Binder design against a bacterial heme-binding protein

Target sequence: MYQTYHLSHADALLIINTIRQELERDQKGAAIAVTDAHGELLAFLRTDGCKLPSVTIAINKAFTAAREQKESKTIGQSSLERPFPMTNFGDLRYTAWGGGVPICYQGNVIGAVGVSGLPEEEDMVYAQNGVNALNLDAK

Starting binder sequence: SHRRRRKRRRFRERLPQVIEVMAANVDEFENDAEAAGEEGAEKVFEKFLRQMEATLSAFRAFVARLLAE

Predicted complex (target, then binder):
């Protein structure tokens, strides 16, 4: 047996609140999901102005980033090159849409953030800003 | 039979989840295609089609397993 780092609910709430504040500053709505390293949901927020379909896909982006240990947009890039999507393994949560970002600490993925409701590049920026709010590199 | 009723229930529970993911794929496509402009929109269309195929393939696999039980 061995010890590992785990994203806390306090970390997840900090991510959520950071992204919420930035969305409100920009007068935009989105869905924000934070998962653990397994892709299981720790925290979720739908801000005002977000469409309902964005709820599920934000969760799926975070799940994908945690399970694949990379940005969900890279799955989308790979899908243009290969005909075998990850959903062939029977889990509908795998997605090729960008907006999922892994949370890395000391070479390990400890969780992920998913943002949905905006263009891919904006979703990615909000998600990355949420991760950056943890200041994990300074720890 | 009890088994058949359980299979119909599981199918009826999964179908809305598939439809919800498909609706989300449409929403993601609309957001990304609008932002991408003409040159980028073709890649977004192809990614959308791949994602819709993936969603349907996952559902087909589920149905196949359900029918084999």
């Amino acid at each position: 047996m061995y010890q590992t780092y785990h994203l806390s609910h306090a970390d997840a709430l900090l991510i959520i609140n950071t992204i919420r504040q930035e969305l409100e500053r920009d007068q935009k709505g989105a869905a924000i999901a934070v998962t653990d390293a397994h892709g299981e949901l720790l925290a979720f927020l739908r801000t005002d102005g977000c469409k309902l379909p964005s709820v599920t896909i934000a969760i799926n982006k975070a799940f994908t980033a945690a399970r694949e240990q990379k940005e969900s947009k890279t799955i989308g890039q790979s899908s243009l090159e290969r005909p075998f999507p990850m959903t062939n393994f029977g889990d509908l949560r795998y997605t090729a849409w960008g907006g999922g970002v892994p949370i890395c600490y000391q070479g390990n993925v400890i969780g992920a953030v998913g943002v949905s409701g905006l263009p891919e590049e904006e979703d990615m920026v909000y998600a990355q800003n949420g991760v950056n709010a943890l200041n994990l590199d300074a720890k | 039979s009890h088994r058949r009723r359980r299979k119909r229930r599981r199918f009826r529970e999964r179908l809305p989840q598939v439809i919800e993911v498909m609706a989300a794929n449409v929403d993601e496509f609309e957001n990304d295609a609008e932002a991408a402009g003409e040159e980028g929109a073709e890649k977004v269309f192809e990614k959308f089609l791949r994602q819709m195929e993936a969603t349907l393939s996952a559902f087909r696999a589920f149905v196949a397993r359900l029918l084999a039980e």

All structures and binding effects described here were predicted by computation, and none was measured in an experiment.

Trial 1. E20Y replaced a glutamate on the binder's first helix that lay against the target's T56 and hydrogen-bonded to it. The complex was predicted to be looser than with the starting design, which was kept. The variant could not be placed reliably, so any reason is a guess, but a bulky ring may have fitted poorly beside T56.

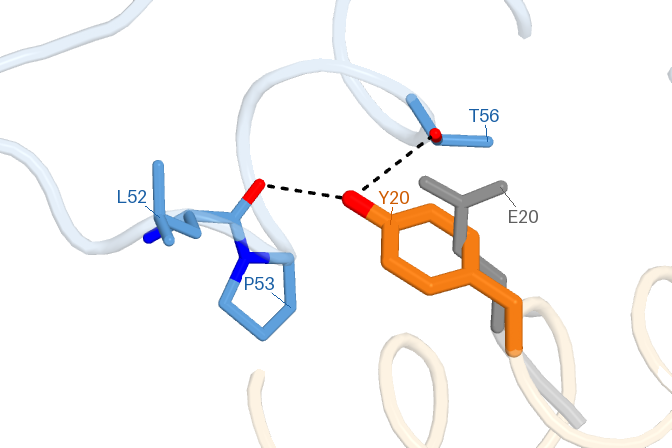
E20Y near the target's L52, P53 and T56, with the old side chain gray, the new one orange and target residues blue, as in all the close-ups. Throughout, dashed lines are the polar contacts of just the one model drawn; some don't hold up in repeat predictions, and the text doesn't count them.

Trial 2. R14E/A23L/A24E changed the first helix, where R14 and A23 grazed the target's L92 and P53, respectively, and A24 rested on its I57. Predicted binding was reduced, and the replacements were dropped. No dependable pose emerged. A charge beside the nonpolar I57 could have been costly, though it was not tested alone.

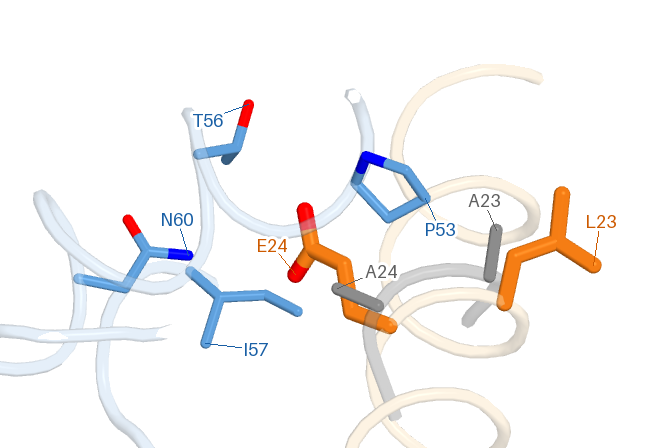
A24E and A23L with the target's P53, T56, I57 and N60.

Trial 3. D27E/D32S/A58H involved both helices. D27 formed a salt bridge with the target's K51, hydrogen-bonded to S54 and touched P53. D32 bonded to the backbone of the target's E120, close to its like charge, and A58 met the target's T87. In predicted binding the variant was improved, and it became the best design so far. E27 lay along K51 and P53, S32 kept the backbone bond, and H58 reached the target's G90 and L92. The binder's N25, F29 and V44 also settled against the target's W97. Relief of charge repulsion at E120 plausibly helped, but credit could not be divided.

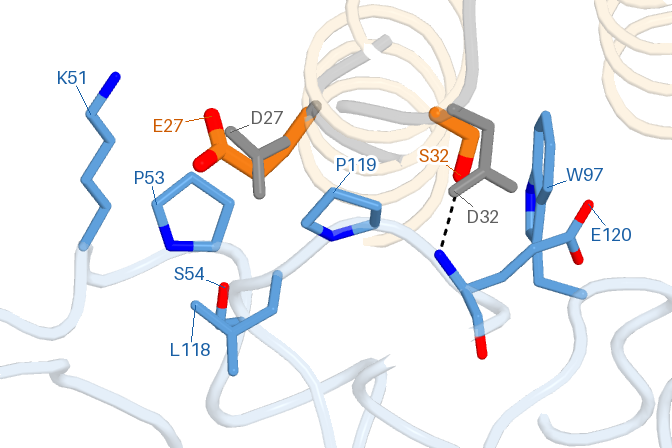
D27E and D32S with the target's K51, P53, S54 and E120.

Trial 4. In E20T/E28Y/T55S, E20 had bonded to the target's T56, and T55, on the second helix, had brushed its L92. E28 had lain against the target's I57 and W97, paired with K61 and hydrogen-bonded to S116, near the negative D123. Predicted affinity sank far below that of the best design so far. The pose was uncertain. Tyrosine could not supply E28's salt bridge, a likely cost, though the other replacements may have contributed.

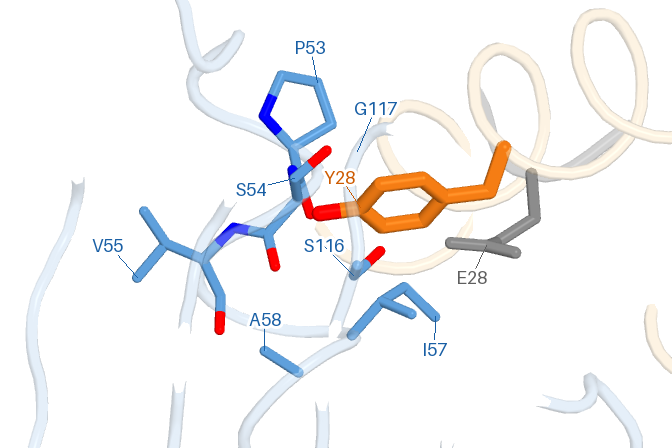
E28Y, laid onto the earlier design's pose, with the target's S54, I57, S116 and G117.

Trial 5. N31R lengthened a first-helix residue that hydrogen-bonded to the backbone of the target's G117 and touched L118. With it, the binder was expected to bind less tightly, so N31 stayed. Arginine bonded to the target's S116 and to the backbone of G117 and L118, so the contacts did not explain the loss. Confining a long, charged side chain against this loop may have cost more than the bonds returned.

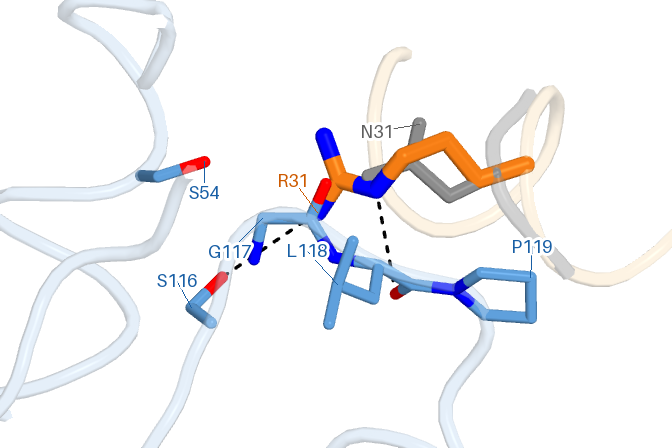
N31R with the target's S116, G117, L118 and P119.

Trial 6. A24Y/F29Y altered first-helix residues that rested on the target's I57 and W97, respectively. The pair was predicted to be favorable for binding and was carried forward. Y24 spread over the target's P53, T56 and I57 and hydrogen-bonded to T56, which the binder's E20 no longer touched. Y29 stayed on W97, the binder's V21 reached the target's L92, and its Q51 bonded to the target's S79. Either tyrosine, or the shifted contacts around them, could have accounted for the gain.

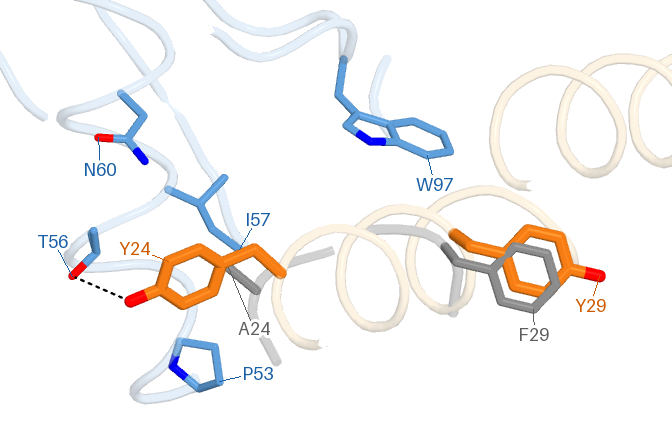
A24Y and F29Y with the target's P53, T56, I57 and W97.

Trial 7. E28F/N31F/A35S replaced the binder residue paired with the target's K61 and those touching its L118 and P119. The modelled complex was much looser than with the best design so far, and its arrangement was unreliable. Phenylalanine side chains can form neither salt bridges nor conventional hydrogen bonds, so they probably suited this partly polar patch poorly.

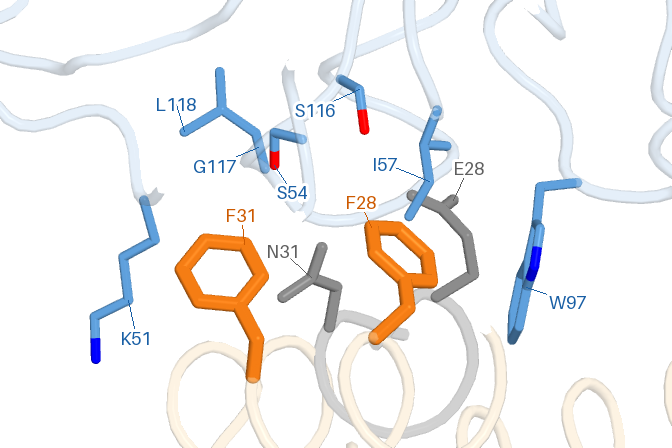
E28F and N31F with the target's I57, W97, S116, G117 and L118.

Trial 8. Y24R/N31H exchanged the tyrosine covering the target's P53, T56 and I57, and the asparagine beside its L118. Predicted binding was sharply reduced, and neither replacement was kept. R24 still touched T56 and I57 but lost P53 and the hydrogen bond, while H31 lay against the target's G117 and L118. A charge beside I57, crowding at the loop, or both may have been responsible.

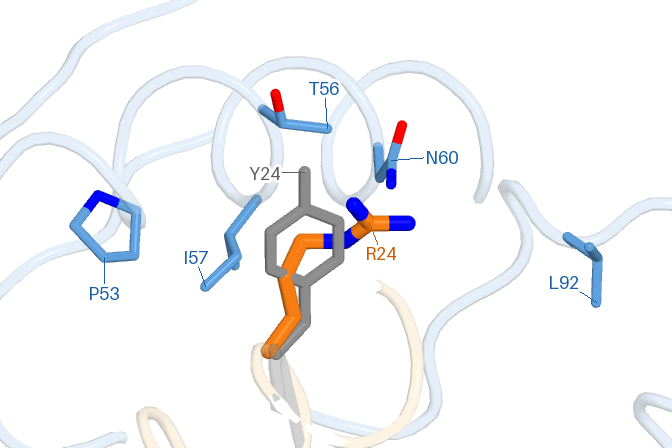
Y24R with the target's P53, T56, I57 and N60.

Trial 9. In Q17S/V44F/K47S, Q17 had only skimmed the target's L92. On the second helix, V44 and K47 had both met the target's W97, with K47 also touching G76 and forming a salt bridge to E120. In predicted binding the variant was severely impaired, and it had no trustworthy pose. Serine was too short and lacked the charge to do lysine's job, and phenylalanine may have crowded W97, but the effects were not separated.

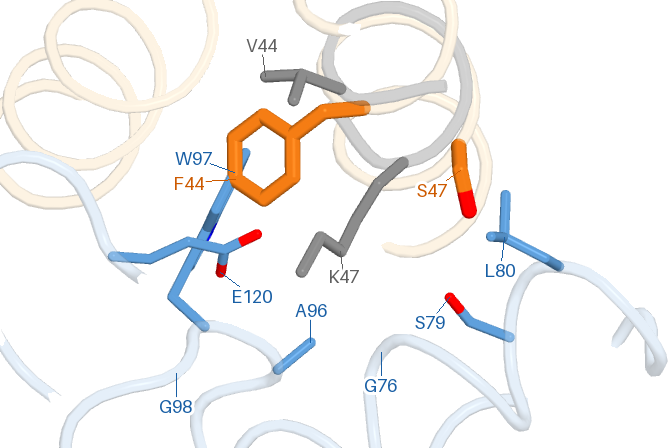
K47S and V44F, laid onto the earlier design's pose, with the target's G76, W97 and E120.

Trial 10. N25Y/Y29M changed first-helix residues beside the target's W97, where N25 made a hydrogen bond and Y29 a packing contact. Predicted affinity fell well below that of the best design so far. Y25 lay against W97 and bonded to the backbone of the target's A96, while M29 hardly reached W97. The binder's Y24 also left the target's P53. The new contacts apparently did not make up for disturbing the fit around the tryptophan.

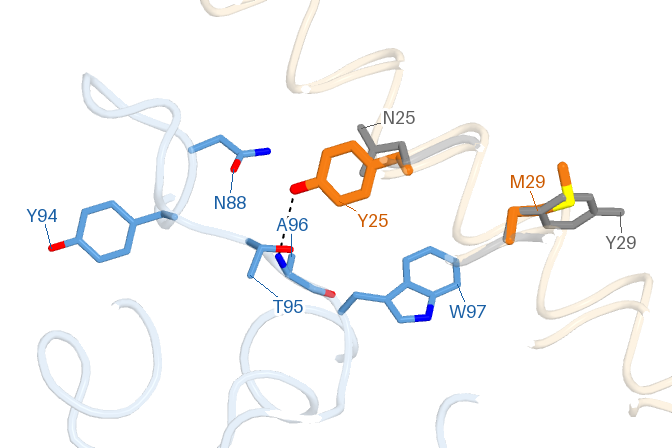
N25Y and Y29M with the target's T95, A96 and W97.

Trial 11. N25T/A54M replaced the asparagine bonded to the target's W97 and a second-helix alanine resting on its P85. With these, the binder was expected to bind far less tightly, and both were dropped. T25 scarcely met W97, M54 lay against the target's T87, and the binder's Y29 lost W97. As in trial 10, the hydrogen bond to W97 was gone, which suggested that it mattered, though methionine's bulk could also have hurt.

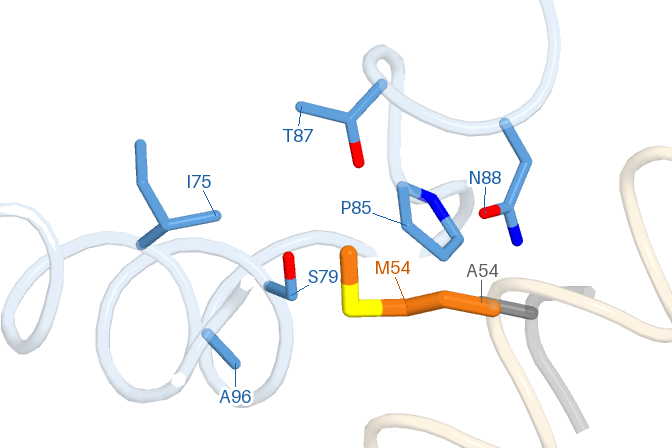
A54M with the target's P85, T87 and N88.

Trial 12. In V21D/E27M/A54L, V21 had touched the target's L92 and A54 its P85, while E27 had paired with its K51 and lain against P53 and I57. The combination was predicted to be strongly unfavorable for binding and gave no reliable pose. Putting a charge against leucine, removing K51's partner and enlarging the alanine were all possible causes.

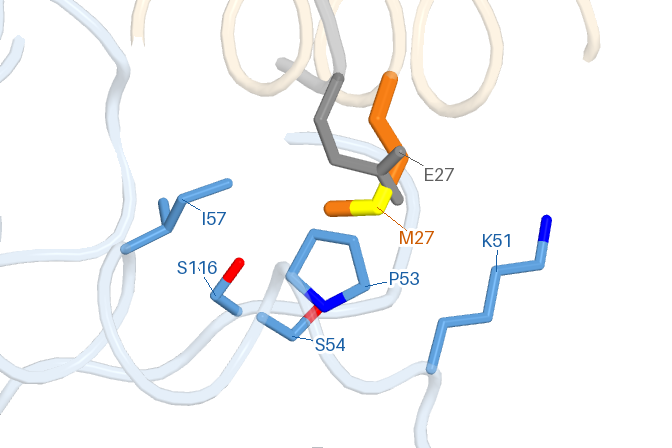
E27M with the target's K51, P53, S54 and I57.

Trial 13. Y24G removed the side chain that covered the target's P53, T56 and I57 and bonded to T56. The complex was predicted to be tighter, and this became the best design so far. G24 made only faint contact with P53 and I57, while the binder's E20 regained T56 and its E27 lay along the target's K51. Glycine usually destabilizes a helix, but here it may have let the binder sit more comfortably against the target's helix. The tyrosine's broad contact had evidently been dispensable.

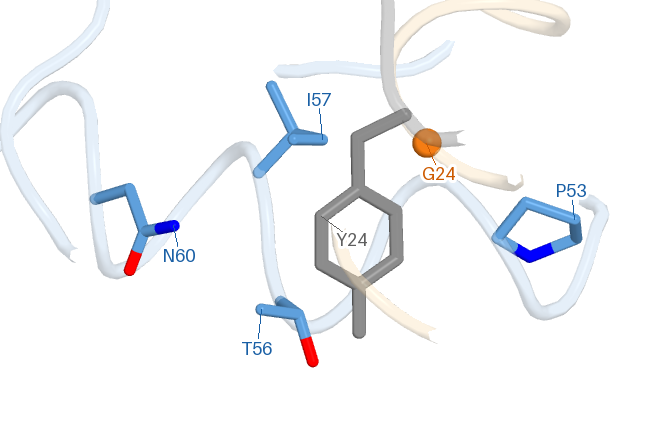
Y24G with the target's P53, T56, I57 and N60.

Trial 14. G24F/E28F replaced the glycine near the target's P53 and I57, and the glutamate bonded to its K61 and S116. Predicted binding was greatly reduced, with no credible pose, and the pair was discarded. Since an aromatic residue had been tolerated at position 24 in trial 6, the loss of E28 was the stronger suspect.

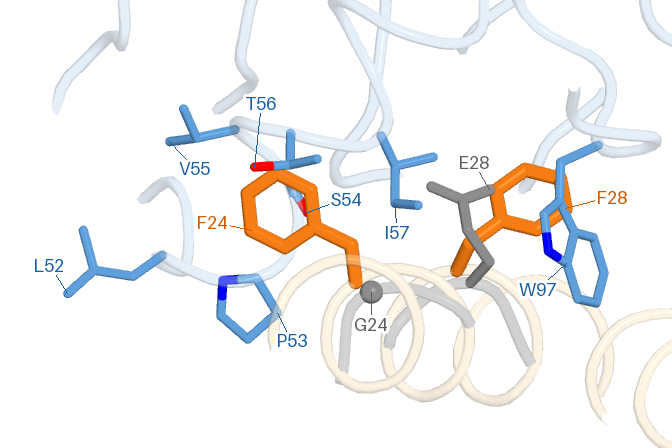
E28F and G24F, laid onto the earlier design's pose, with the target's P53, T56, I57 and W97.

Trial 15. E20D shortened the side chain bonded to the target's T56 while keeping its charge. In predicted binding the variant was essentially unchanged, and E20 was retained. D20 lost the hydrogen bond and only just reached T56, which suggested that this contact contributed little.

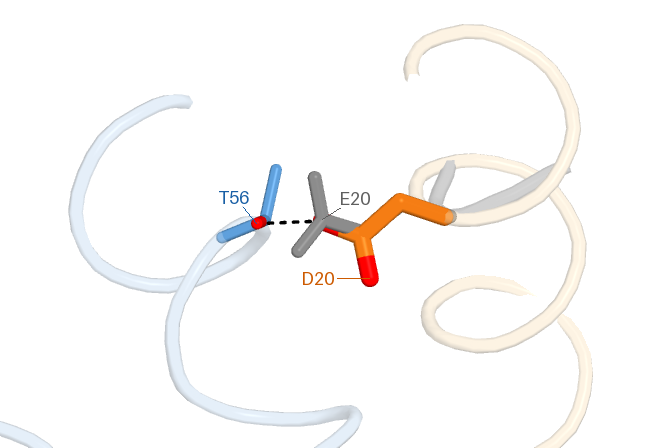
E20D with the target's T56.

Trial 16. E20H/T55W changed the binder residues that bonded to the target's T56 and brushed its L92. Predicted affinity dropped far below that of the best design so far. H20 kept the bond, W55 lay against the target's T87 and L92, and the binder gained contacts with the target's W97 and L80. These contacts did not explain the loss, although either ring might have strained the fit.

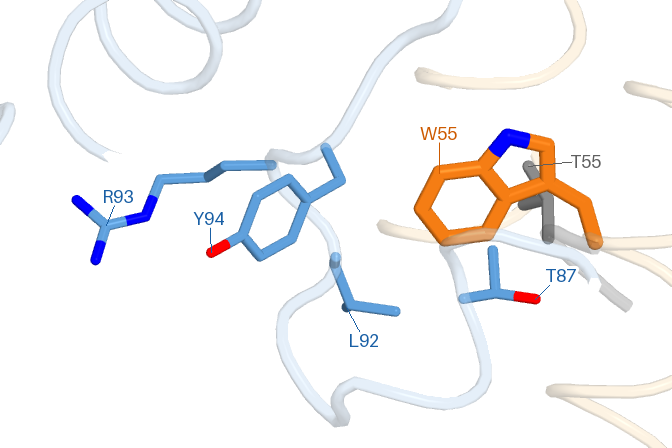
T55W with the target's T87, L92, R93 and Y94.

Trial 17. E28D/Q51L shortened the partner of the target's K61 and replaced a second-helix glutamine that lay along the target's T95, A96 and W97 and bonded to the A96 backbone. With both, the binder was expected to bind much less tightly, and they were not kept. D28 held on to the target's K61, S116 and W97 but lost I57, while L51 lost T95 and the backbone bond. Retaining the salt bridge was not enough, so glutamate's reach, glutamine's amide or both probably mattered.

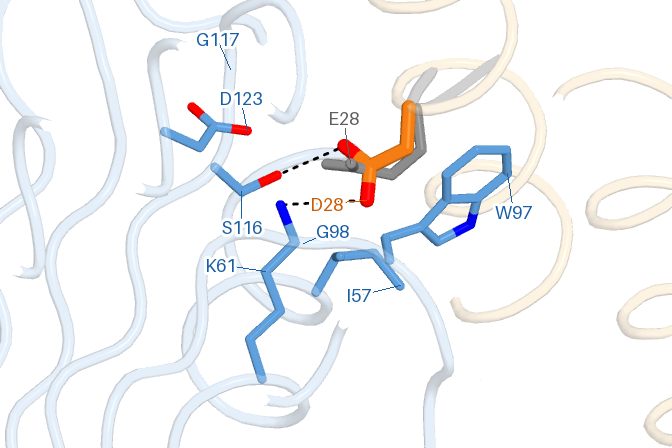
E28D with the target's I57, K61, W97, S116 and D123.

The best design overall came from trial 13 and carried A24G/D27E/F29Y/D32S/A58H relative to the start. It was predicted to bind far better than the starting design, with a confidently modelled interface.

Final binder sequence: SHRRRRKRRRFRERLPQVIEVMAGNVEEYENSAEAAGEEGAEKVFEKFLRQMEATLSHFRAFVARLLAE

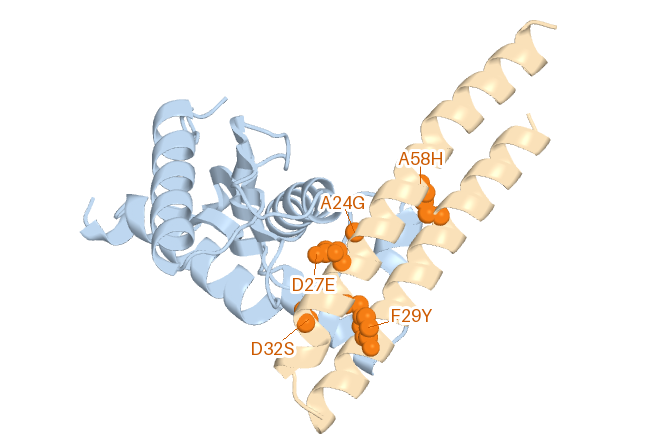
The whole final complex, with the target pale blue, the binder pale orange and the side chains that differ from the start shown as orange spheres.

The predictions favored a binder that surrounded the target's W97, with a hydrogen bond from N25 and packing from E28, V44, K47, F48 and Q51. They also favored keeping the polar partners around it: glutamate at binder position 28 for the target's K61 and S116, lysine at 47 for its E120, and glutamine at 51 for its A96 backbone. Every variant that changed position 25, 28, 47 or 51 fared much worse, though always with other replacements present.

Elsewhere, the favored side chains were mostly compact: glycine over tyrosine at binder position 24, facing the target's P53 and I57, asparagine over arginine at 31, beside its G117 and L118, and alanine at 54. The gains also came with glutamate at 27 along the target's K51, neutral serine at 32 near its E120, tyrosine at 29, and histidine at 58 against its L92, none tested alone. Position 20 accepted either acidic residue. The predictions argued against charges at 21 and 24, bulky replacements at 20, 28, 31, 54 and 55, and treating added contacts as a sign of better binding.